Methionine was the signature residue of this site on the ATP-dependent Clp protease adapter protein ClpS, from unclassified Planctomycetota. Its flexible, oily side chain recurred across a largely helical surface, with charged residues alongside. Nothing here was measured at the bench: structures and binding outcomes alike were computed.

Target sequence: MPGTIVLDEPETVDEERLAPLWKVICHDDPITTMEFVVDMLTKIFRQPMPRAMELMLRVHMQGSAVIGLWPESVARKKVNRAHAMARAQLFPLTLSLEKDE

Starting 93-residue minibinder: DDEEVEEEKREFIRALDRLEDYRERKEEDDDDDDDEEILELIEQALEIIKRYYNEFFTKPPSRSSSTTRKNYRILTRFIEFVFRYFEEELDDD

Computed backbone of the complex, before any changes:
């Protein structure tokens, strides 16, 4: 009868260590339009319009901009989706990841 | 060279003047509920433009003429993007 159970909760003590966050960085290029960058930032990275405009301008003026921080698996998924969206319109827009230390 | 930089600067100033005139007309027209959201975005766009203008054009050391032309052109294109965004959304009824 003891097949009970249960419990396996010891690994919950690992909660003391949060998953590390990763910067997602958007890079400038001479082909991708301002409209696409803003659209990508709002749809995939859920940035409000004023922030998306600022990030887009920063990418063009400074060469790159950090969009935000996400756990690694989420960041990679968002980057992959952004690249797929860009390539569907033949844009070479490139995003990269950097661990936030 | 300096002549091409001055041409891009003039284009930027014309675009900026158009955006500021547009804001003033929207401020005077209080009857449209959509004007508040549009005005807020215009104010945010103007603040972004002013910050990057001060960062890139008023601080030493001086930049190359090709970099300066590019930066004016980027700011002009940003203003044109803002107008396209609002013109397309303004006609949505």
């Amino acid at each position: 009868m003891p097949g009970t159970i249960v419990l396996d909760e010891p690994e919950t003590v690992d909660e003391e260590r949060l998953a590390p966050l990763w910067k997602v960085i958007c890079h400038d290029d001479p082909i991708t339009t301002m409209e696409f960058v803003v659209d990508m930032l709002t749809k995939i990275f859920r940035q409000p319009m004023p922030r998306a405009m600022e990030l887009m301008l920063r990418v063009h003026m400074q060469g790159s901009a950090v969009i935000g921080l996400w756990p690694e698996s989420v960041a990679r998924k968002k980057v992959n989706r952004a690249h797929a969206m860009a390539r569907a319109q033949l844009f070479p827009l490139t995003l990269s990841l950097e661990k936030d230390e | 060279d300096d002549e091409e930089v001055e041409e891009e600067k003039r284009e930027f100033i014309r675009a900026l003047d158009r955006l500021e005139d547009y804001r003033e007309r929207k401020e005077e027209d209080d009857d449209d509920d959509d004007d508040e959201e549009i005005l807020e975005l215009i104010e945010q766009a103007l603040e972004i433009i002013k910050r990057y203008y001060n960062e890139f054009f008023t601080k030493p050391p001086s930049r190359s003429s090709s970099t300066t032309r590019k930066n004016y052109r980027i700011l002009t294109r940003f203003i044109e993007f803002v107008f396209r965004y609002f013109e397309e959304e303004l006609d949505d009824d």

The binder met the target with helices 2 and 3. Each round made replacements in the best binder so far, called the template, and only a predicted improvement was carried forward.

## Round 1: A45Y and F81R

A45, on binder helix 2, only grazed target M53, while F81, on helix 3, lay against target M34, E35, V38, M49, M53 and M56. Given A45Y and F81R, the variant was expected to fall far short of the template in binding. It had no reliable bound arrangement. A charge among the methionines, or crowding by tyrosine, may have been responsible.

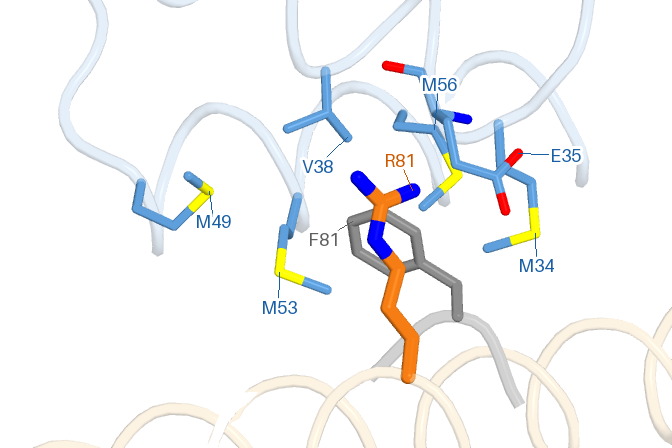
F81R near target M34, E35, V38, M49, M53 and M56, with the old side chain gray, the new one orange and target residues blue. In every panel, a dashed line is a polar contact in that particular model; the description keeps to bonds found in a majority of the models.

## Round 2: R84E

R84, on binder helix 3, formed a salt bridge with target E35. The R84E variant was predicted to bind less tightly than the template. The glutamate found no lasting contact, and the likely cost was the lost attraction between opposite charges.

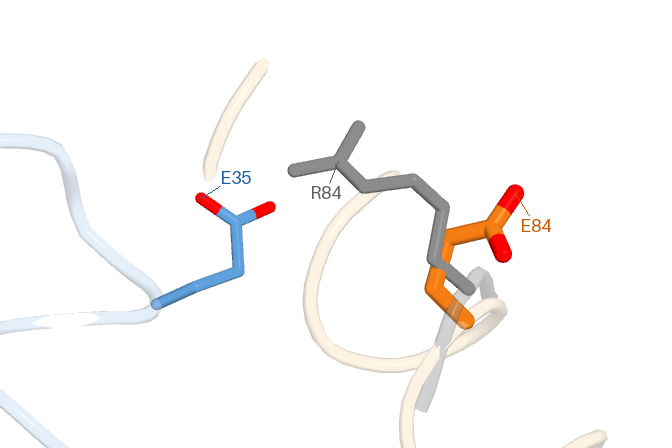
R84E beside target E35.

## Round 3: I48E and R77W

I48, on binder helix 2, touched target E54 and L57, and R77, on helix 3, touched target M34. With I48E and R77W, modelled engagement faded. W77 still reached target M34, but E48 lost target L57 and sat against the equally negative E54, while binder F81 lost target M49. Repulsion was a plausible cause, though the replacements were not separated.

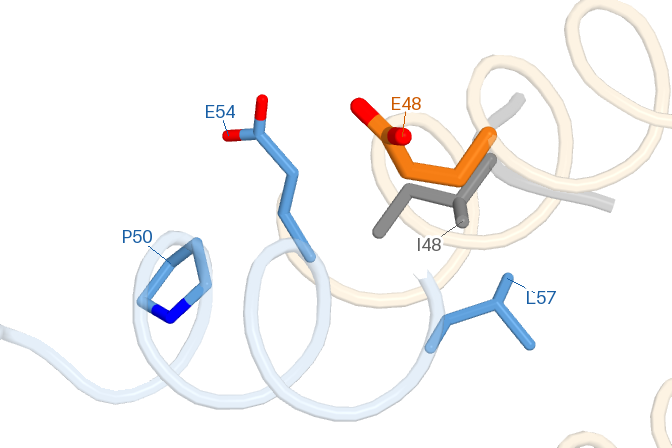
I48E with target P50, E54 and L57.

## Round 4: Y52P and F81Q

Y52, on binder helix 2, rested on target L57, R58 and M61 and hydrogen-bonded to R58; binder F81 covered the patch around target V38. Predicted affinity for the Y52P and F81Q variant dropped steeply, and no dependable complex emerged. Proline disrupts helical hydrogen bonding and glutamine is polar, so either could have done the damage.

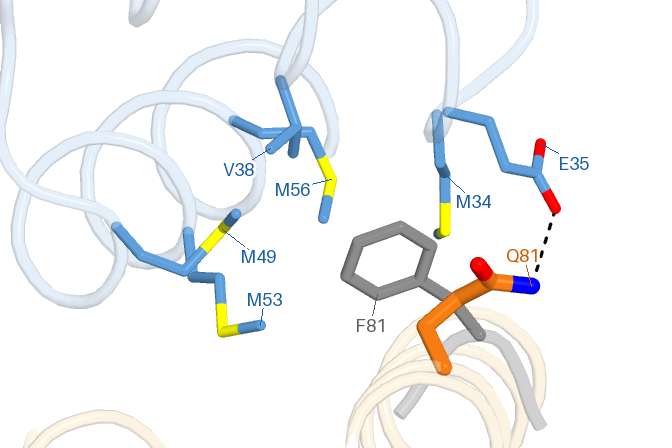
F81Q among target M34, E35, V38, M49, M53 and M56.

## Round 5: Q44I and F78L

Q44, on binder helix 2, touched target P50, while F78, on helix 3, spanned target M34, M53, M56 and L57. With Q44I and F78L, computed binding was much looser. I44 added target M53, but L78 kept only target L57, and binder Y52, N71 and L75 each lost an interaction. Leucine may have been too small to stand in for the ring, although I44 could also have contributed.

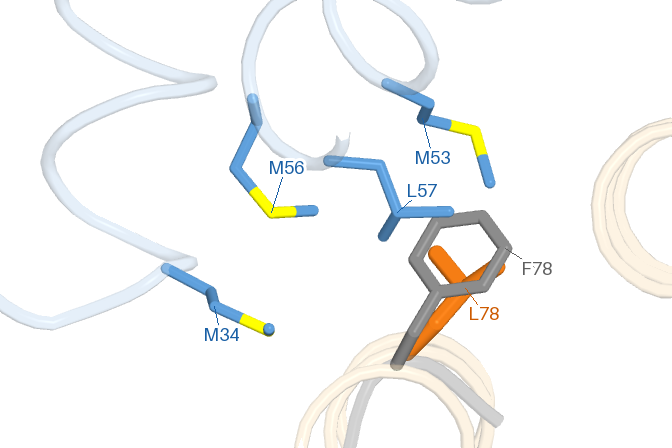
F78L with target M34, M53, M56 and L57.

## Round 6: Y52R and F78W

Binder Y52 and F78 both touched target L57, from different helices. The Y52R and F78W mutant was expected to bind far less avidly than the template. Its placement was too uncertain to read contacts from. Arginine might have repelled target R58, or tryptophan might have overfilled the space around position 78.

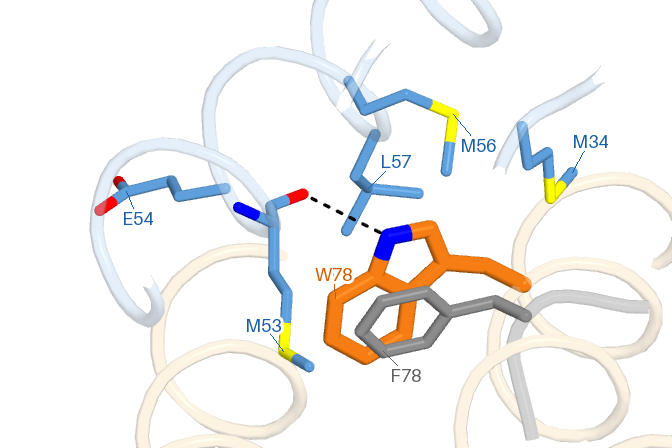
F78W with target M34, M53, E54, M56 and L57.

## Round 7: F78V

Here only binder F78 changed, the ring lying against target M34, M53, M56 and L57. Given F78V, predicted binding fell well below the template's. Valine retained only target L57, and target M53 lost binder F81 while gaining V82. Binder I74 also picked up target M34. Such shifts apparently could not compensate for a short side chain that no longer reached the methionines.

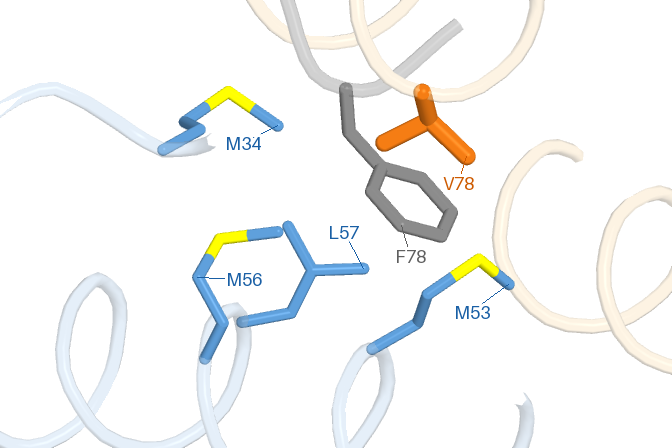
F78V with target M34, M53, M56 and L57.

## Round 8: L41F

L41, on binder helix 2, leaned on target M49 and P50. The L41F variant was predicted to bind more tightly, and it became the template. F41 kept target M49 and exchanged P50 for M53, plausibly because a flat aromatic face suits methionine's polarizable sulfur. Elsewhere, target E54 swapped binder I48 for Y52, and binder L75 and F81 lost target L57 and M49, respectively.

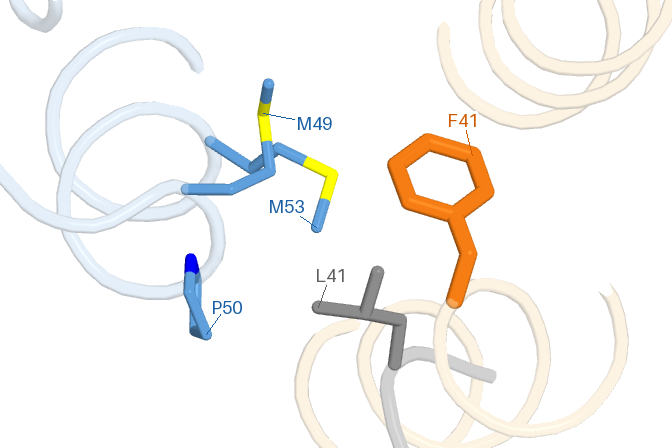
L41F with target M49, P50 and M53.

## Round 9: A45P and K70Y

Binder A45 now had no persistent target contact, and K70, on helix 3, merely brushed target H60. With A45P and K70Y, modelled engagement weakened sharply. No trustworthy bound structure was obtained. Proline may have distorted helix 2, which a residue can do without touching the target, but tyrosine's share remained unknown.

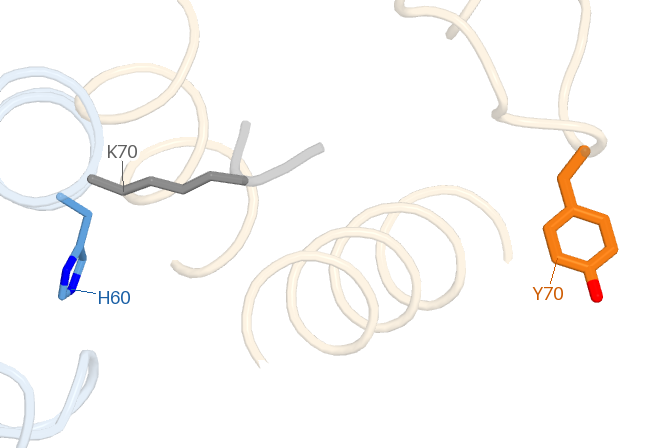
K70Y near target H60, with the variant laid onto the earlier design's pose.

## Round 10: I74K

I74, on binder helix 3, sat against target H60 and M61. Predicted affinity for the I74K variant went down markedly. Lysine kept both neighbours and added a hydrogen bond to the backbone of target H60, while binder Y52 lost target E54. Partly burying a charge may have cost more than the new bond repaid.

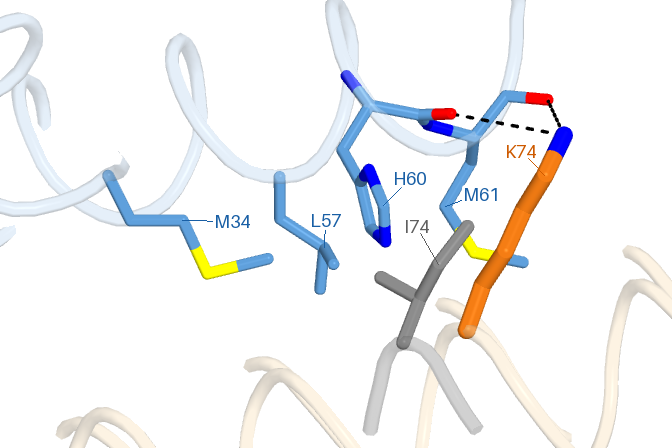
I74K with target M34, L57, H60 and M61.

## Round 11: R77Y and F81I

Binder R77 touched target M34, and F81, a helical turn away, touched target M34, E35, V38 and M53. For R77Y with F81I, the prediction was much looser binding. The model could not place the binder with confidence. Isoleucine perhaps lacked the ring's reach, though tyrosine's effect was not isolated.

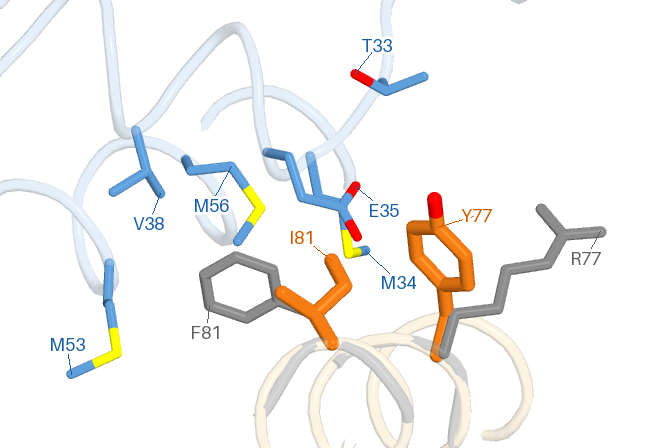
F81I and R77Y near target T33, M34, E35, V38, M53 and M56, with the variant laid onto the earlier design's pose.

## Round 12: K70E and F78Y

Binder K70 skimmed target H60, and F78 now contacted target M53, M56 and L57. The K70E and F78Y mutant was expected to bind much less avidly. E70 had no stable partner, while Y78 kept the ring's contacts. Target M53 traded binder I48 for V82, and binder F81 lost target M34. A hydroxyl in oily surroundings, or the charge reversal, could have explained the decline.

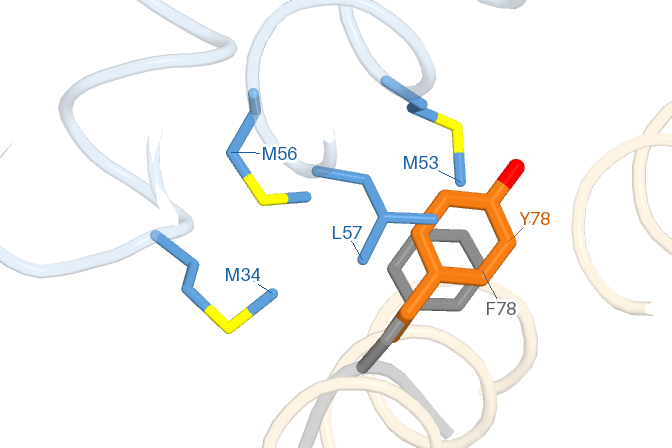
F78Y with target M53, M56, L57 and M34.

## Round 13: F81W

Binder F81 lay across target M34, E35, V38 and M53. Given F81W, the variant was expected to fall short of the template in binding. Tryptophan lost target M34 and kept the others, suggesting that the larger ring fitted less well in this setting.

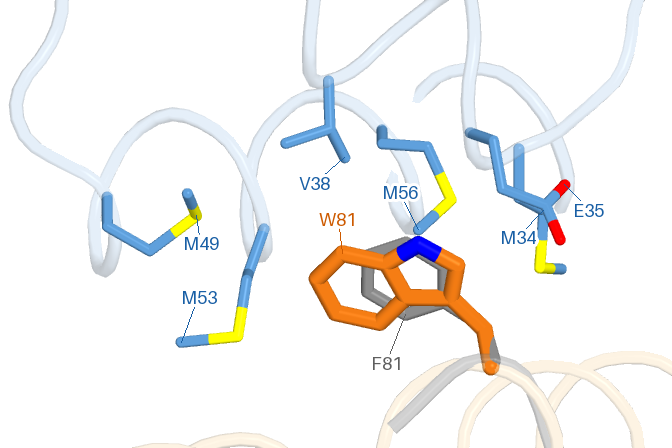
F81W among target M34, E35, V38, M49, M53 and M56.

## Round 14: Y52L and F81W

Binder Y52 touched target E54, L57 and M61 and hydrogen-bonded to R58, while binder F81 still covered the patch around target V38. The Y52L and F81W variant was predicted to bind far more tightly, and both replacements joined L41F in the template.

L52 nestled against target L57, R58 and M61, and W81 made the same contacts as in round 13. Binder E55 gained a salt bridge with target R58, binder K70 a hydrogen bond to the backbone of target H60, and binder I48 a contact with target E54. Only Y52L distinguished this variant from the previous one, so leucine made the difference when W81 was present, perhaps by letting neighbours settle closer. It was never tried with F81.

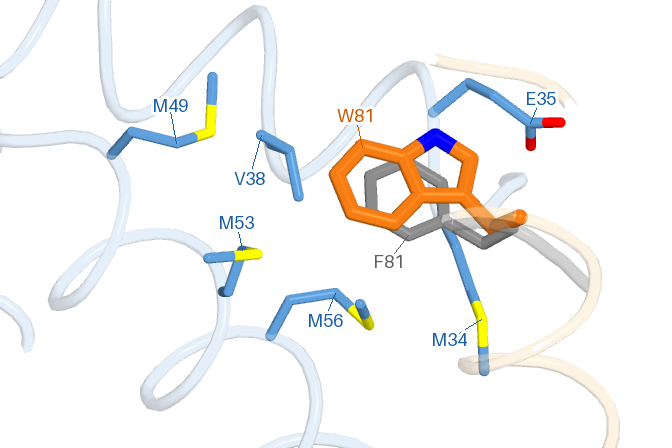
F81W with target M34, E35, V38, M49, M53 and M56.

## Round 15: I74K

In the new template, binder I74 still touched target H60 and M61. The I74K variant's modelled engagement diminished. K74 again bonded to the backbone of target H60, but binder K70 lost its own bond there and a salt bridge to target D28, and binder R77 lost target M34. Beyond the likely cost of burying charge, the lysines may have competed.

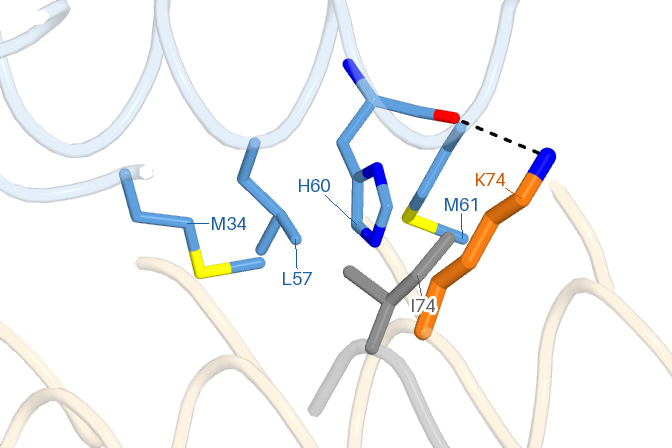
I74K beside target M34, L57, H60 and M61.

## Round 16: L75S

L75, on binder helix 3, rested on target M61. Predicted affinity for the L75S variant plunged. Serine scarcely reached that methionine, and this small polar residue probably removed hydrophobic packing and may have weakened the helix too.

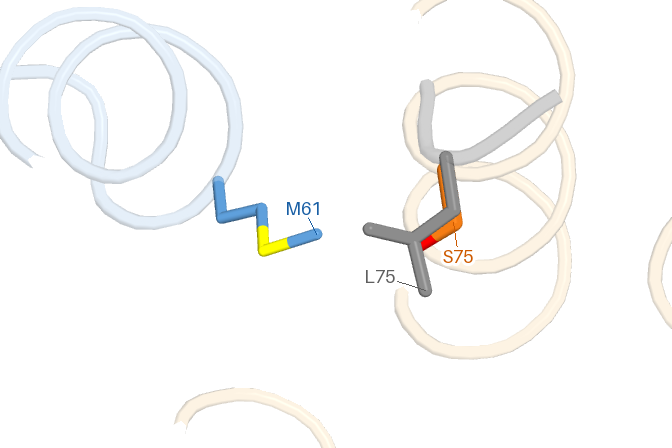
L75S beside target M61.

## Round 17: A45G and I74K

Binder A45 grazed target M53, and I74 contacted target H60 and M61. With A45G and I74K, computed binding was looser. G45 remained marginal, and K74 again took the target H60 backbone bond as binder K70 lost its links to target H60 and D28. Binder W81 gained target M56, while binder I48 lost target P50. The outcome resembled round 15, so glycine showed no clear effect of its own.

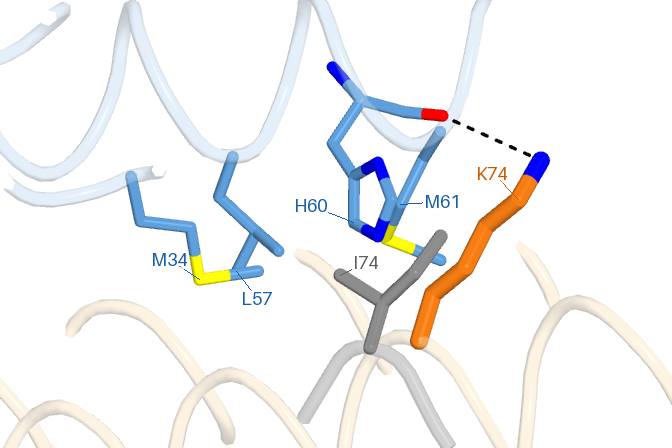
I74K near target M34, L57, H60 and M61.

## Round 18: D93Q

D93, in the binder's terminal loop, had no regular contact with the target. The D93Q mutant was expected to bind about as avidly as the template, and was not kept. Glutamine found no partner either, which probably explained the indifference.

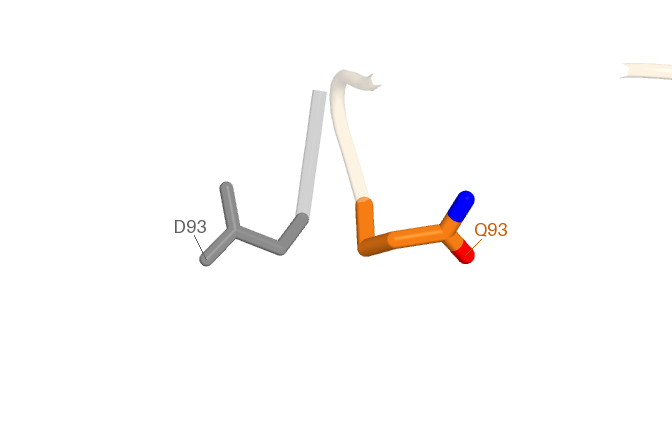
D93Q, with no target residue close enough to be drawn.

## Round 19: E37S

E37, on binder helix 2, made no sustained target contact. Given E37S, the variant was expected roughly to equal the template, which stayed unchanged. Serine also remained out of contact, so this charge seemed to matter little.

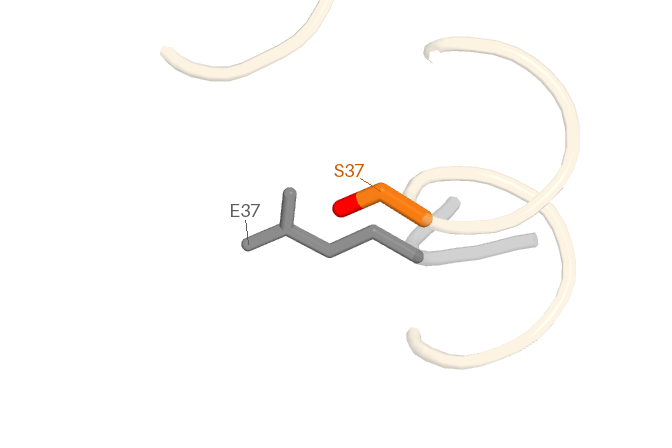
E37S, with no target residue near enough to be shown.

## What the target favored

The best design carried L41F, Y52L and F81W and was predicted, with a confidently modelled interface, to bind far better than the start.

Final sequence: DDEEVEEEKREFIRALDRLEDYRERKEEDDDDDDDEEILEFIEQALEIIKRLYNEFFTKPPSRSSSTTRKNYRILTRFIEWVFRYFEEELDDD

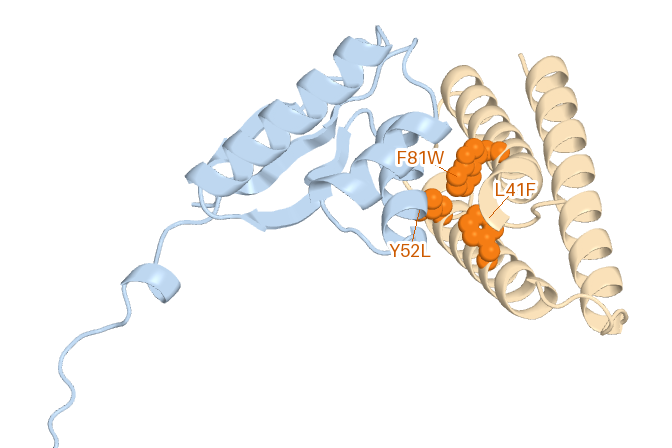
The final complex, with the target pale blue, the binder pale orange and side chains that differ from the start as orange spheres.

The predictions favored hydrophobic side chains sized to the target's methionines. On the binder, that meant phenylalanine at 78 against target M34, M53, M56 and L57, phenylalanine at 41 against target M49 and M53, and an aromatic ring at 81, where tryptophan came out ahead only alongside L52. Binder L52, I74 and L75 supplied aliphatic packing around target M61, and binder I48 lay against target P50, M53 and E54.

Around this core, the favored design paired opposite charges: binder R84, R51, E55 and K70 with target E35, E54, R58 and D28, respectively. Only R84 was tested alone.

The predictions disfavored valine at binder position 78, lysine at 74, serine at 75 and glutamate at 84. Less certainly, because they came in pairs of replacements, they also argued against helical prolines, glutamate at 48, other substitutes at 78 and non-aromatic residues at 81.